# Interface variants of an antibody Fv against an HTH HARE-type domain

## The target and its site

The target is an HTH HARE-type domain-containing protein from Bilateria, and the sequence used may represent just one domain. Its site combines helical surfaces with neighbouring loops.

Target sequence: MKDKQKRKKERTWAEAARMVLENFSDAPMTPKQILHVIQTKGLKEMSGTAPLACLVTMLHSQVRGDRVKNSIFFKLPGRMSLFTLKVLHSEIGLPSAAGR

Starting Fv: VH: EVQLVESGGGLVQPGGSLRLSCAASGFTFSDYEMNWVRQAPGKGLEWVGQINMKASGYTTHYAESVKGRFTISRDDSKNSLYLQMNSLKTEDTAVYYCARDEFGGDAIRYWGQGTTVTVSS VL: DIVMTQTPLSLSVTPGQPASISCKSSQSFLSKSLESLVNWVLQKPGQSPQRLIYEVSKRDSGVPDRFSGSGSGTDFTLKISRVEAEDVGVYYCMQDIGTATFGQGTKLEIK

Predicted complex (target, then binder):
Amino acid sequence: MKDKQKRKKERTWAEAARMVLENFSDAPMTPKQILHVIQTKGLKEMSGTAPLACLVTMLHSQVRGDRVKNSIFFKLPGRMSLFTLKVLHSEIGLPSAAGR
Amino acid sequence: EVQLVESGGGLVQPGGSLRLSCAASGFTFSDYEMNWVRQAPGKGLEWVGQINMKASGYTTHYAESVKGRFTISRDDSKNSLYLQMNSLKTEDTAVYYCARDEFGGDAIRYWGQGTTVTVSS
Amino acid sequence: DIVMTQTPLSLSVTPGQPASISCKSSQSFLSKSLESLVNWVLQKPGQSPQRLIYEVSKRDSGVPDRFSGSGSGTDFTLKISRVEAEDVGVYYCMQDIGTATFGQGTKLEIK
């Protein structure tokens, strides 16, 4: 008897957002812009209500408190909620223009 | 229908204090970043500051011209935004607008009617 | 901070004629996603500001199609194909990155 079946892996909001910021973005994005790409590229099932609220909550939770140290996400300082990946942000000391 | 109604403006002497309020309705207030924007008589628009929504921990940001003198706060249970203005200067004379961003951090979309603050000897 | 510089600062236009307002940013934006945070705001006489154009070129609800926005890089433009009397007011471009920064405003009057 098969008591352990293949479990369908659903992509998380964090994985979908990472894919957008890594593969479909050339700079920081708002949650609304990220969601638009998730939807048009089919990167995550939209099975719940309020997908933008889910994405907003996930992104903000990743960039504050104790999560900041281990998160792949970075929120630009300022009034707008603009998100990118830590590895893409030049603040981490990436020697971009000068050391190519 | 989104509505933002400012109040608390008035005449005050330099060095004085004043507290502005903005009553919000027609949306889930706690889900939105809120701004104050001002306009001096005959002048253009100037952003004053912002308070983030509940999900972002209510952090605040201010224009350099008001840092240390102005404090933005909110009470989500009352659907209200506040601006505490201390050490007022004549340069702070303006109409003060309450303004809401689009959900998801896009752009300022909705504006209140404004309340007038006059700082004068 | 990014400075937004508008030209002209004042326009006087005969009804039915076109109008064009330029807005230049002090720095290029890093990407199209950041360029999409450039907006236009109209303040009619005696009224509070209202959003007119968002994401460079998208008209807000209820904005007539005679208004159009365009631009990229550092150069953005608002055009009114046929100015009407109700279009009088002050037009501001703005950017929403970091801090909200407004242009100086362009006052549109009917001649």
């Amino acid at each position: 008897m098969k008591d352990k079946q293949k479990r369908k892996k659903e992509r998380t909001w964090a994985e979908a957002a990472r894919m957008v910021l890594e593969n479909f973005s050339d700079a920081p994005m708002t949650p609304k812009q990220i969601l638009h790409v998730i939807q048009t590229k089919g990167l995550k099932e939209m099975s719940g209500t309020a997908p933008l609220a889910c994405l907003v909550t996930m992104l903000h939770s990743q960039v504050r408190g104790d999560r900041v140290k281990n998160s792949i996400f970075f929120k630009l300082p300022g009034r707008m909620s603009l998100f990118t990946l830590k590895v893409l942000h030049s603040e981490i000391g990436l020697p971009s223009a000068a050391g190519r | 229908e989104v509505q933002l109604v400012e109040s608390g403006g008035g005449l005050v002497q330099p060095g004085g204090s004043l507290r502005l309020s903005c009553a919000a309705s027609g949306f889930t207030f706690s889900d939105y970043e809120m701004n104050w924007v001002r306009q001096a008589p005959g002048k253009g628009l100037e952003w004053v500051g912002q308070i983030n929504m509940k999900a972002s921990g209510y952090t605040t940001h201010y224009a350099e011209s008001v840092k240390g003198r102005f404090t933005i706060s909110r009470d989500d249970s009352k659907n209200s935004l506040y601006l505490q203005m201390n050490s007022l200067k004549t340069e702070d004379t303006a109409v003060y607008y309450c303004a809401r961003d689009e959900f998801g951090g896009d752009a300022i979309r909705y504006w209140g009617q404004g309340t007038t603050v006059t700082v004068s000897s | 901070d990014i400075v937004m510089t508008q030209t002209p600062l004042s326009l006087s236009v005969t009804p039915g004629q076109p109008a064009s307002i330029s807005c230049k940013s002090s720095q290029s934006f890093l990407s199209k996603s950041l360029e999409s945070l450039v907006n236009w705001v109209l303040q009619k006489p005696g009224q509070s500001p209202q959003r007119l154009i968002y994401e460079v070129s998208k008209r807000d609800s209820g904005v007539p199609d005679r208004f159009s926005g365009s631009g990229s890089g550092t150069d953005f433009t608002l055009k009114i194909s046929r100015v009407e009397a109700e279009d009088v007011g002050v037009y501001y471009c703005m950017q929403d990155i970091g801090t909200a920064t407004f242009g100086q405003g362009t006052k549109l009057e009917i001649k």

All structures and outcomes here come from computation, and none from an assay. Numbering is sequential along each chain. The prefixes H: and L: mark the antibody's heavy and light chains, and target residues have no prefix.

In the starting model, the target's loop residue R79 lies between the two chains, forming salt bridges with H:D101 and L:D96. CDR-H2 and CDR-H3 meet the helical surface from L52 to H60, while CDR-L1 touches the D26–Q33 stretch, M80 and L82. Each variant is built on and compared with the working design, the best so far, and its substitutions carry forward only where stated.

## Contacts of CDR-H3, CDR-L1 and CDR-H2

H:G104→A adds a methyl group to a CDR-H3 glycine that grazes T30, P31, K32 and V56. Predicted binding is weaker. No reliable pose emerges, but the glycine's close surroundings suggest there is little room for a side chain.

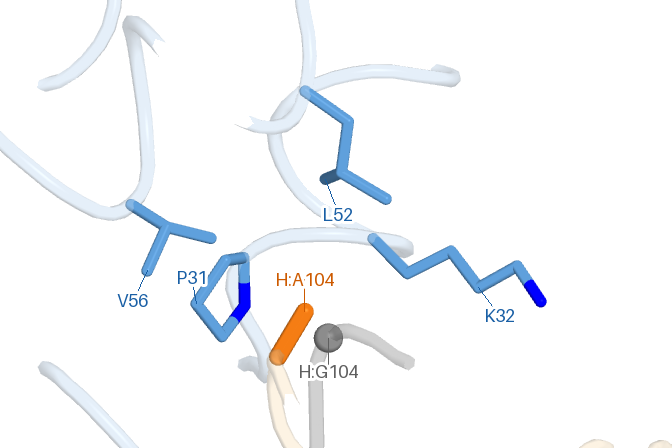
H:G104→A is shown with the old residue in gray, the new side chain in orange and target residues P31, K32, L52 and V56 in blue. Here and below, any dashes link polar atoms that lie close in one sampled model; some don't hold up in repeat predictions, and the text doesn't count them.

In CDR-L1, L:L37→T replaces a leucine that rests against M80 and L82. The modelled interface deteriorates, and the Fv cannot be placed with confidence. The shorter, more polar threonine probably covers these hydrophobic residues less well.

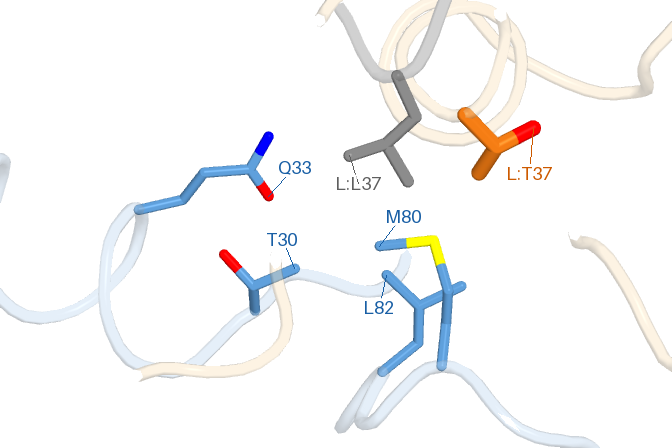
L:L37→T is shown with T30, Q33, M80 and L82.

H:N52→E puts an acid at a CDR-H2 position that has no consistent contact with the target. The modelled interface improves, and this variant becomes the working design. The glutamate forms a salt bridge with the strand residue K75, and elsewhere L:L30 gains contact with L94. Added reach and a charge complementary to the lysine are the likely explanation.

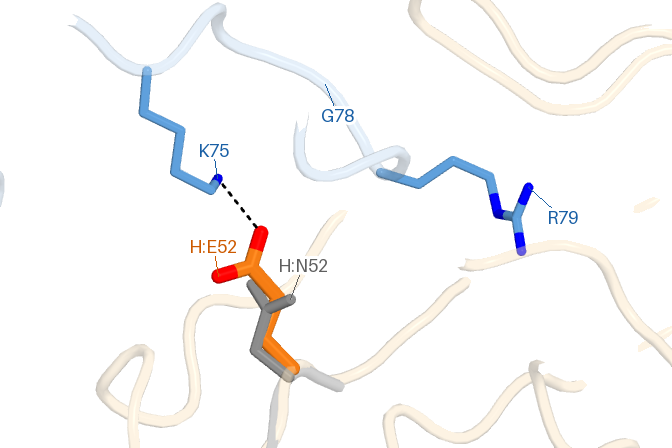
H:N52→E appears beside K75, G78 and R79.

H:Q50→D / H:G57→D / H:F103→W alters both CDR-H2 and CDR-H3. The glutamine lies against R79 and hydrogen-bonds to its backbone, the glycine brushes R64, and the phenylalanine covers L52, A53 and V56. The combination is predicted to diminish binding and gives no dependable pose. Aspartate may fail to replace the glutamine's hydrogen bond, or tryptophan may crowd the helix, but the effects cannot be separated.

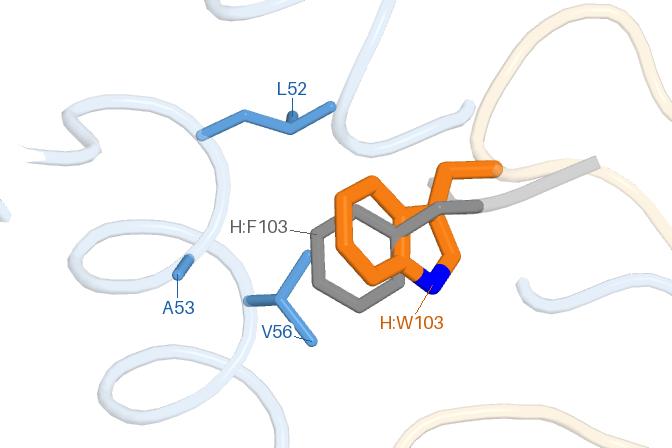
H:F103→W is shown with L52, A53 and V56, with the variant laid onto the earlier design's pose.

L:S36→L exchanges a CDR-L1 serine that hydrogen-bonds to Q33 for leucine. The result is weaker predicted binding, with the geometry of the complex left uncertain. Leucine's side chain cannot make that bond, and its bulk may sit poorly beside a polar amide.

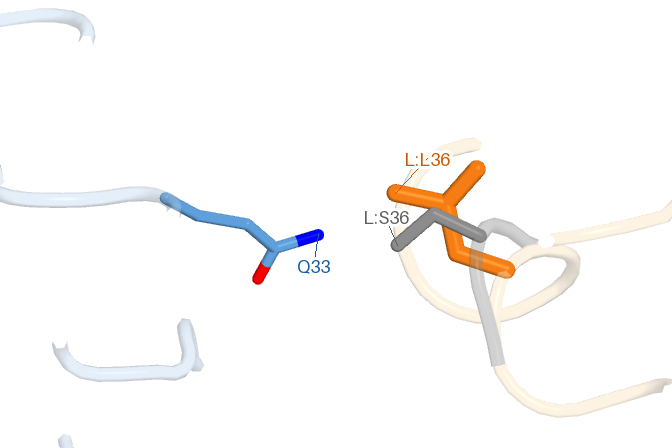
L:S36→L is drawn next to Q33.

H:S56→A removes the hydroxyl from a CDR-H2 serine lying against H60. Predicted binding is far stronger, and the substitution joins the working design. Alanine keeps the H60 contact, while elsewhere H:E33 loses its hydrogen bond to S81. The contacts do not explain so large a gain, although a snug site may favor a small side chain with no hydroxyl to desolvate.

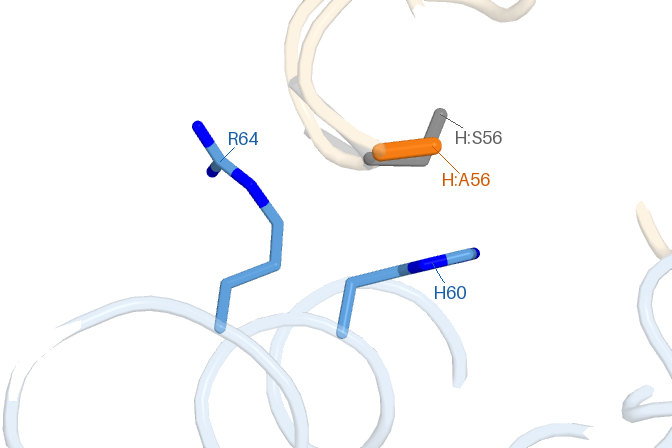
H:S56→A is shown near H60 and R64.

## The heavy-chain loops around K32, H60 and K75

H:D106→W replaces a CDR-H3 aspartate that lies against K32 and forms a salt bridge with it. The modelled interface deteriorates sharply. Tryptophan settles on T30 and M80 instead, and this new packing apparently cannot make up for the lost charge pair.

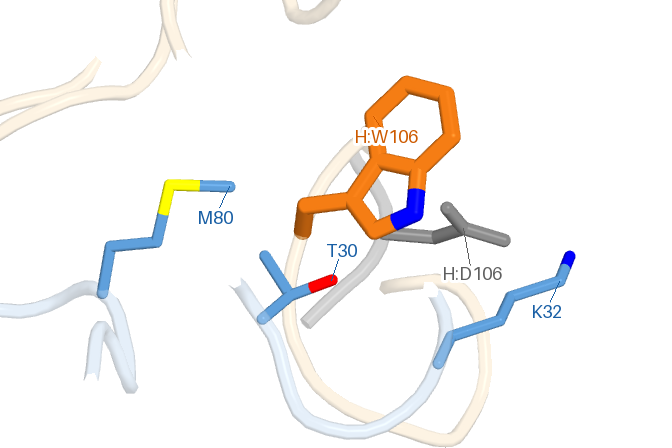
H:D106→W appears with T30, K32 and M80.

H:G104→E / H:D106→L / L:S31→G changes the same aspartate, the glycine whose backbone now hydrogen-bonds to that of K32, and a serine touching D26. Predicted binding is much weaker, and no trustworthy pose is found. Crowding at H:104 and loss of the salt bridge would fit the earlier single substitutions, though the share of each change is unknown.

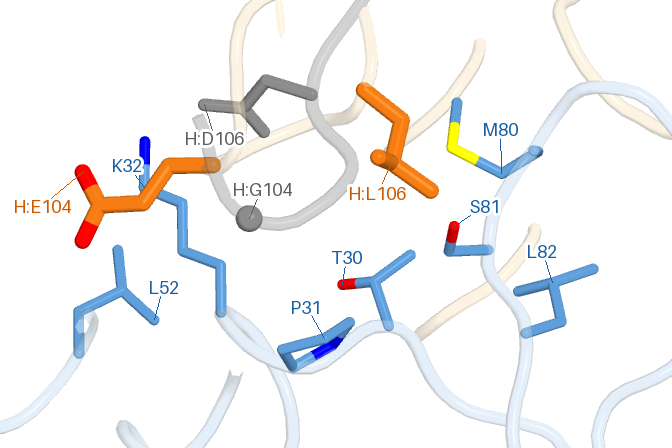
H:G104→E / H:D106→L is laid onto the earlier design's pose, with T30, P31, K32, L52, M80, S81 and L82.

H:E52→Y trades the glutamate paired with K75 for an aromatic residue. This is predicted to diminish binding. Tyrosine contacts H60, K75 and R79, and hydrogen-bonds to K75 and the backbones of G78 and R79. Elsewhere, H:E33 regains its bond to S81 and L:L37 meets L82, but H:H61 and L:A100 lose their packing against R79. The salt bridge, perhaps together with undisturbed packing around R79, seems worth more than these additions.

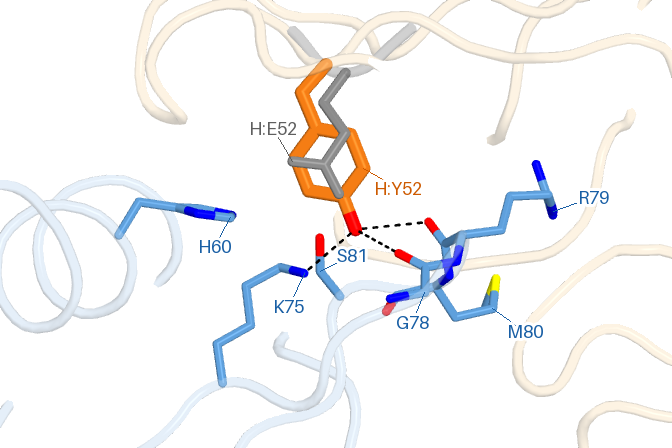
H:E52→Y is shown among H60, K75, G78, R79, M80 and S81.

H:A56→K places a long, positive side chain where alanine meets H60. Predicted binding becomes far weaker, with no well-defined arrangement of the complex. Lysine is probably too large for a position that prefers alanine even to serine, and nearby R64 may repel it.

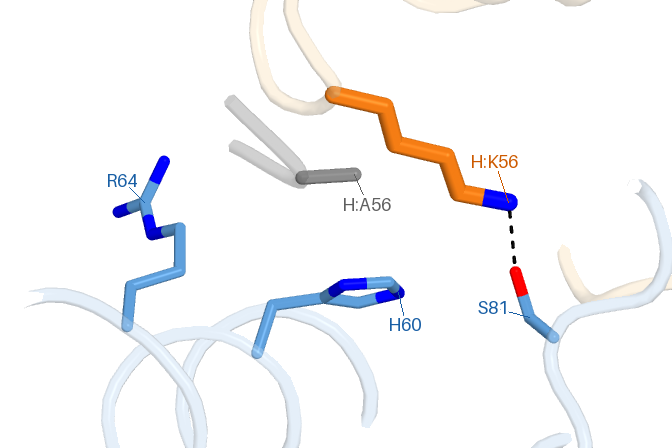
H:A56→K is drawn with H60, R64 and S81.

H:F103→V shrinks the side chain that spans L52, A53 and V56. Predicted binding is essentially unchanged, and the working design keeps phenylalanine. Valine reaches only L52, but H:M53 picks up V56 and the H:G104 backbone bonds to T30, while L:L30 replaces L:L34 against P28. These adjustments may offset the missing ring.

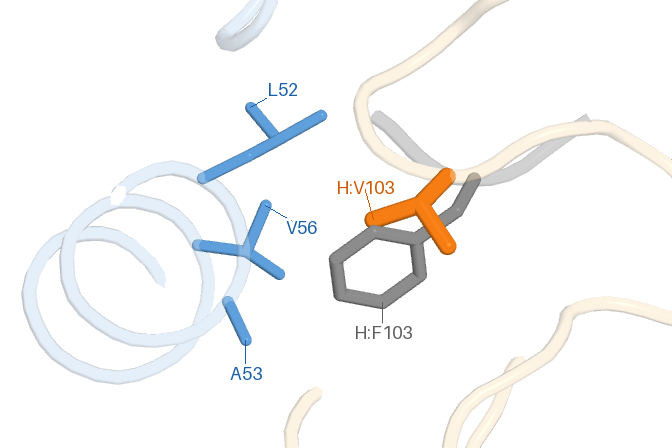
H:F103→V is shown facing L52, A53 and V56.

H:G104→L introduces a branched hydrophobic side chain at the glycine bonded to the K32 backbone. The modelled interface deteriorates. The pose shifts, and leucine finds no lasting contact. H:F103 loses A53 and V56, and H:Q50 loses its bond to the R79 backbone, although L:L30 and L:S31 gain contacts with P28. As with alanine, a side chain here seems to keep the loop from seating closely.

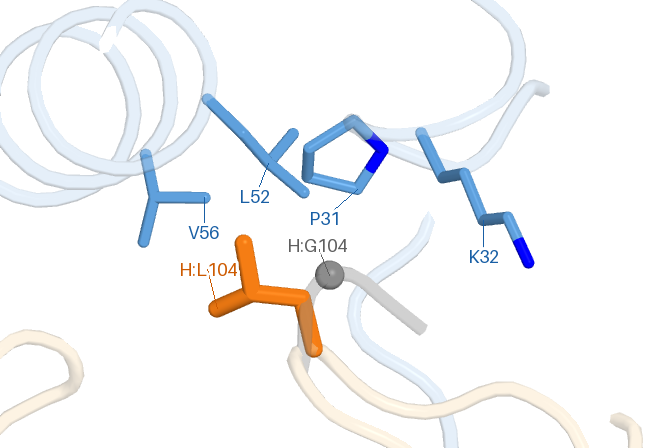
H:G104→L appears with P31, K32, L52 and V56.

## The R79 loop and the surrounding CDRs

H:E33→D / L:D96→E / L:G98→R alters CDR-H1 and CDR-L3. H:E33 only skims S81. L:D96 holds R79 through a salt bridge and a backbone hydrogen bond and also touches M80, while L:G98 bonds to R79 backbone to backbone. Together the substitutions are predicted to boost binding, and all three are carried forward.

L:E96 keeps both polar links and packs against R79 in place of M80, L:R98 keeps the backbone bond, and H:D33 lightly touches R79. L:I97 gains a backbone bond with M80, whereas L:L34 loses contact with P28 and L:A100 loosens from R79. A better fit of CDR-L3 along the target loop is plausible, but this variant does not single out any substitution.

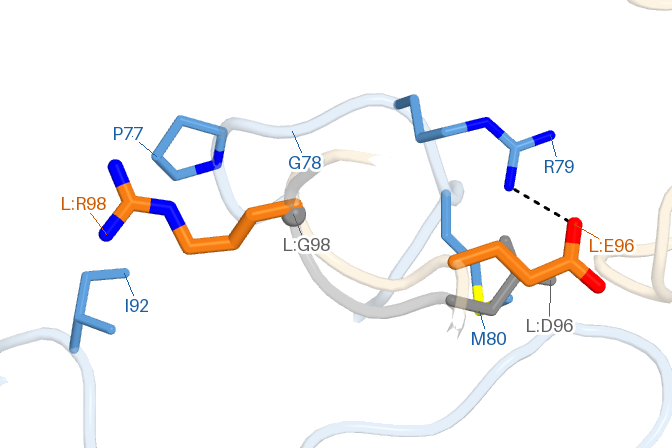
L:D96→E / L:G98→R is shown with P77, G78, R79, M80 and I92.

H:G57→D / L:S33→H / L:A100→V enlarges three residues. The glycine and alanine make only glancing contact with R64 and R79, respectively. The serine hydrogen-bonds to the D26 backbone and, through its own backbone, to Q33. The modelled interface deteriorates greatly.

H:D57 nevertheless forms a salt bridge with R64, the H:K54 backbone bonds to the same arginine, and L:V100 rests on R79. L:H33 lies against A27, M29 and Q33, keeping the Q33 bond and exchanging the D26 backbone for that of P28. The backbone bond between L:I97 and M80 disappears. With so many contacts gained, the size of the decline has no clear explanation, and no one substitution can be blamed.

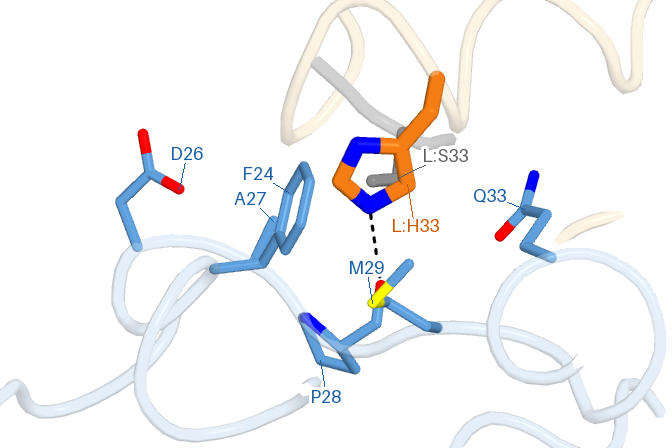
L:S33→H is drawn among F24, D26, A27, P28, M29 and Q33.

L:R98→G restores glycine at a position that bonds to R79 backbone to backbone. Predicted binding stays about level, and arginine remains in the working design. The bond survives, although the one between L:I97 and M80 is lost. The arginine side chain thus appears dispensable, so the earlier gain more likely comes from H:D33, L:E96 or both.

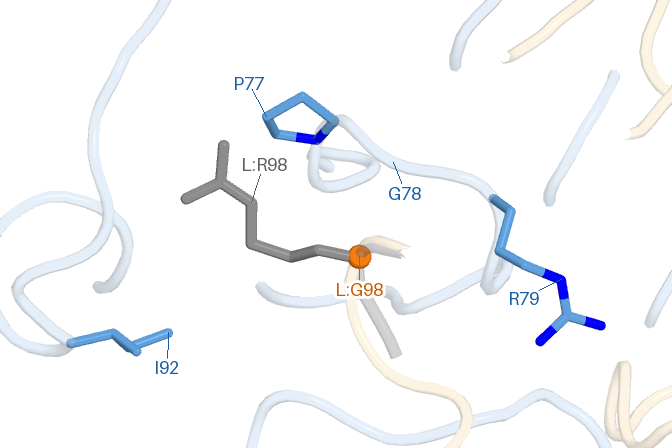
L:R98→G is shown with P77, G78, R79 and I92.

H:A107→G removes a methyl group from a CDR-H3 residue with no persistent target contact. Predicted binding is stronger, and glycine enters the working design. It makes only faint contact with M80, too little to explain the gain. Extra room or backbone freedom may help the loop settle.

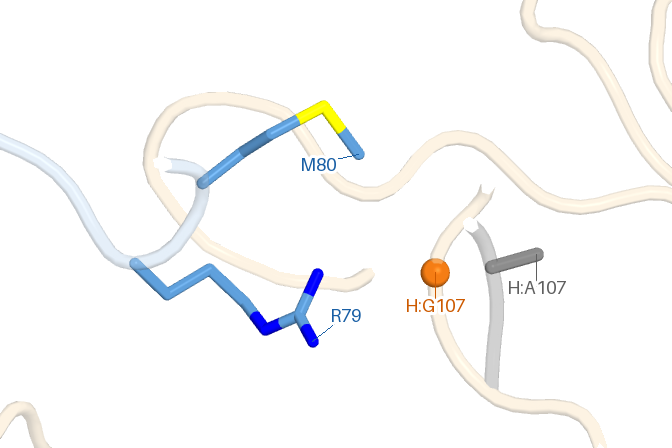
H:A107→G appears beside R79 and M80.

H:G107→I puts a bulky, β-branched residue in place of that glycine at the edge of M80. The substitution is predicted to diminish binding. Isoleucine does not engage the target consistently. H:D106 loses its packing against K32 and L:I97 its backbone bond with R79, although H:E52 gains a bond to S81 and L:E96 packs against R79. Since glycine also outperforms alanine, this position probably needs space or flexibility.

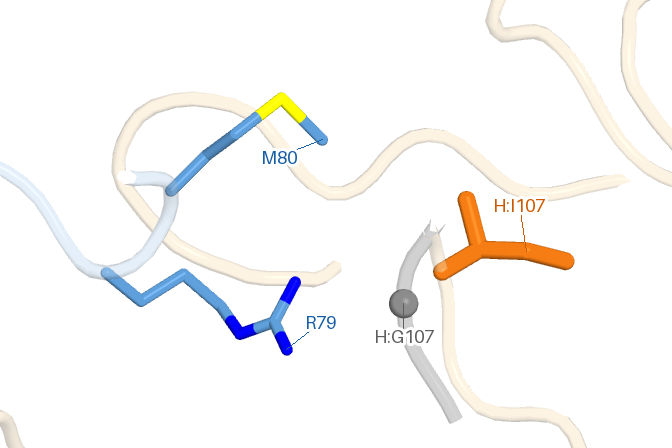
H:G107→I is drawn with R79 and M80.

## The whole interface

The best design carries H:E33→D / H:N52→E / H:S56→A / H:A107→G / L:D96→E / L:G98→R. Its predicted binding is far stronger than that of the starting Fv, and its interface is modelled with confidence.

Final Fv: VH: EVQLVESGGGLVQPGGSLRLSCAASGFTFSDYDMNWVRQAPGKGLEWVGQIEMKAAGYTTHYAESVKGRFTISRDDSKNSLYLQMNSLKTEDTAVYYCARDEFGGDGIRYWGQGTTVTVSS VL: DIVMTQTPLSLSVTPGQPASISCKSSQSFLSKSLESLVNWVLQKPGQSPQRLIYEVSKRDSGVPDRFSGSGSGTDFTLKISRVEAEDVGVYYCMQEIRTATFGQGTKLEIK

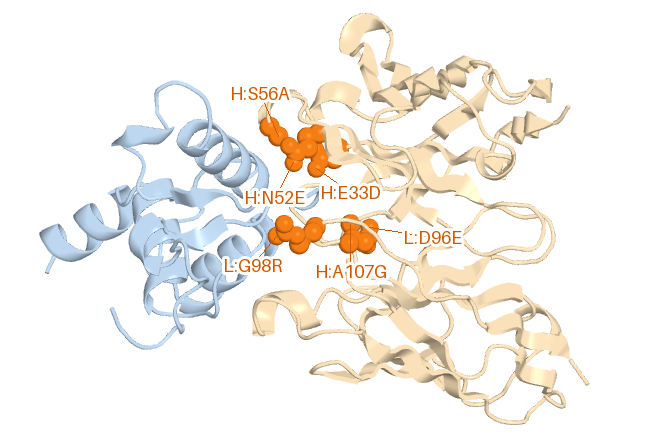
The final complex is shown with the target in pale blue, the Fv in pale orange and the side chains that differ from the start as orange spheres.

The predictions favor a binder that encloses R79 and meets the target's basic residues with acids. H:D101 and L:E96 pair with R79, supported by H:N35, H:W47, H:Q50, H:H61 and the CDR-L3 backbone, though most of these are not varied individually. Glutamate at H:52 suits K75, and aspartate at H:106 suits K32, which also pairs with L:E55.

Where the heavy-chain loops approach the target, the models prefer very small residues: alanine at H:56 against H60, and glycine at H:104 and H:107. In CDR-L1 they favor a hydrophobic leucine at L:37 against M80 and a small hydrogen-bonding serine at L:36 beside Q33. There is more latitude at H:103, where phenylalanine and valine fare alike, and at L:98, which binds through its backbone.

The changes to avoid, according to the predictions, are adding bulk at the small positions, placing lysine beside H60 and R64, and trading the salt bridges to K32 or K75 for aromatic packing. Extra contacts alone do not ensure stronger predicted binding to this target.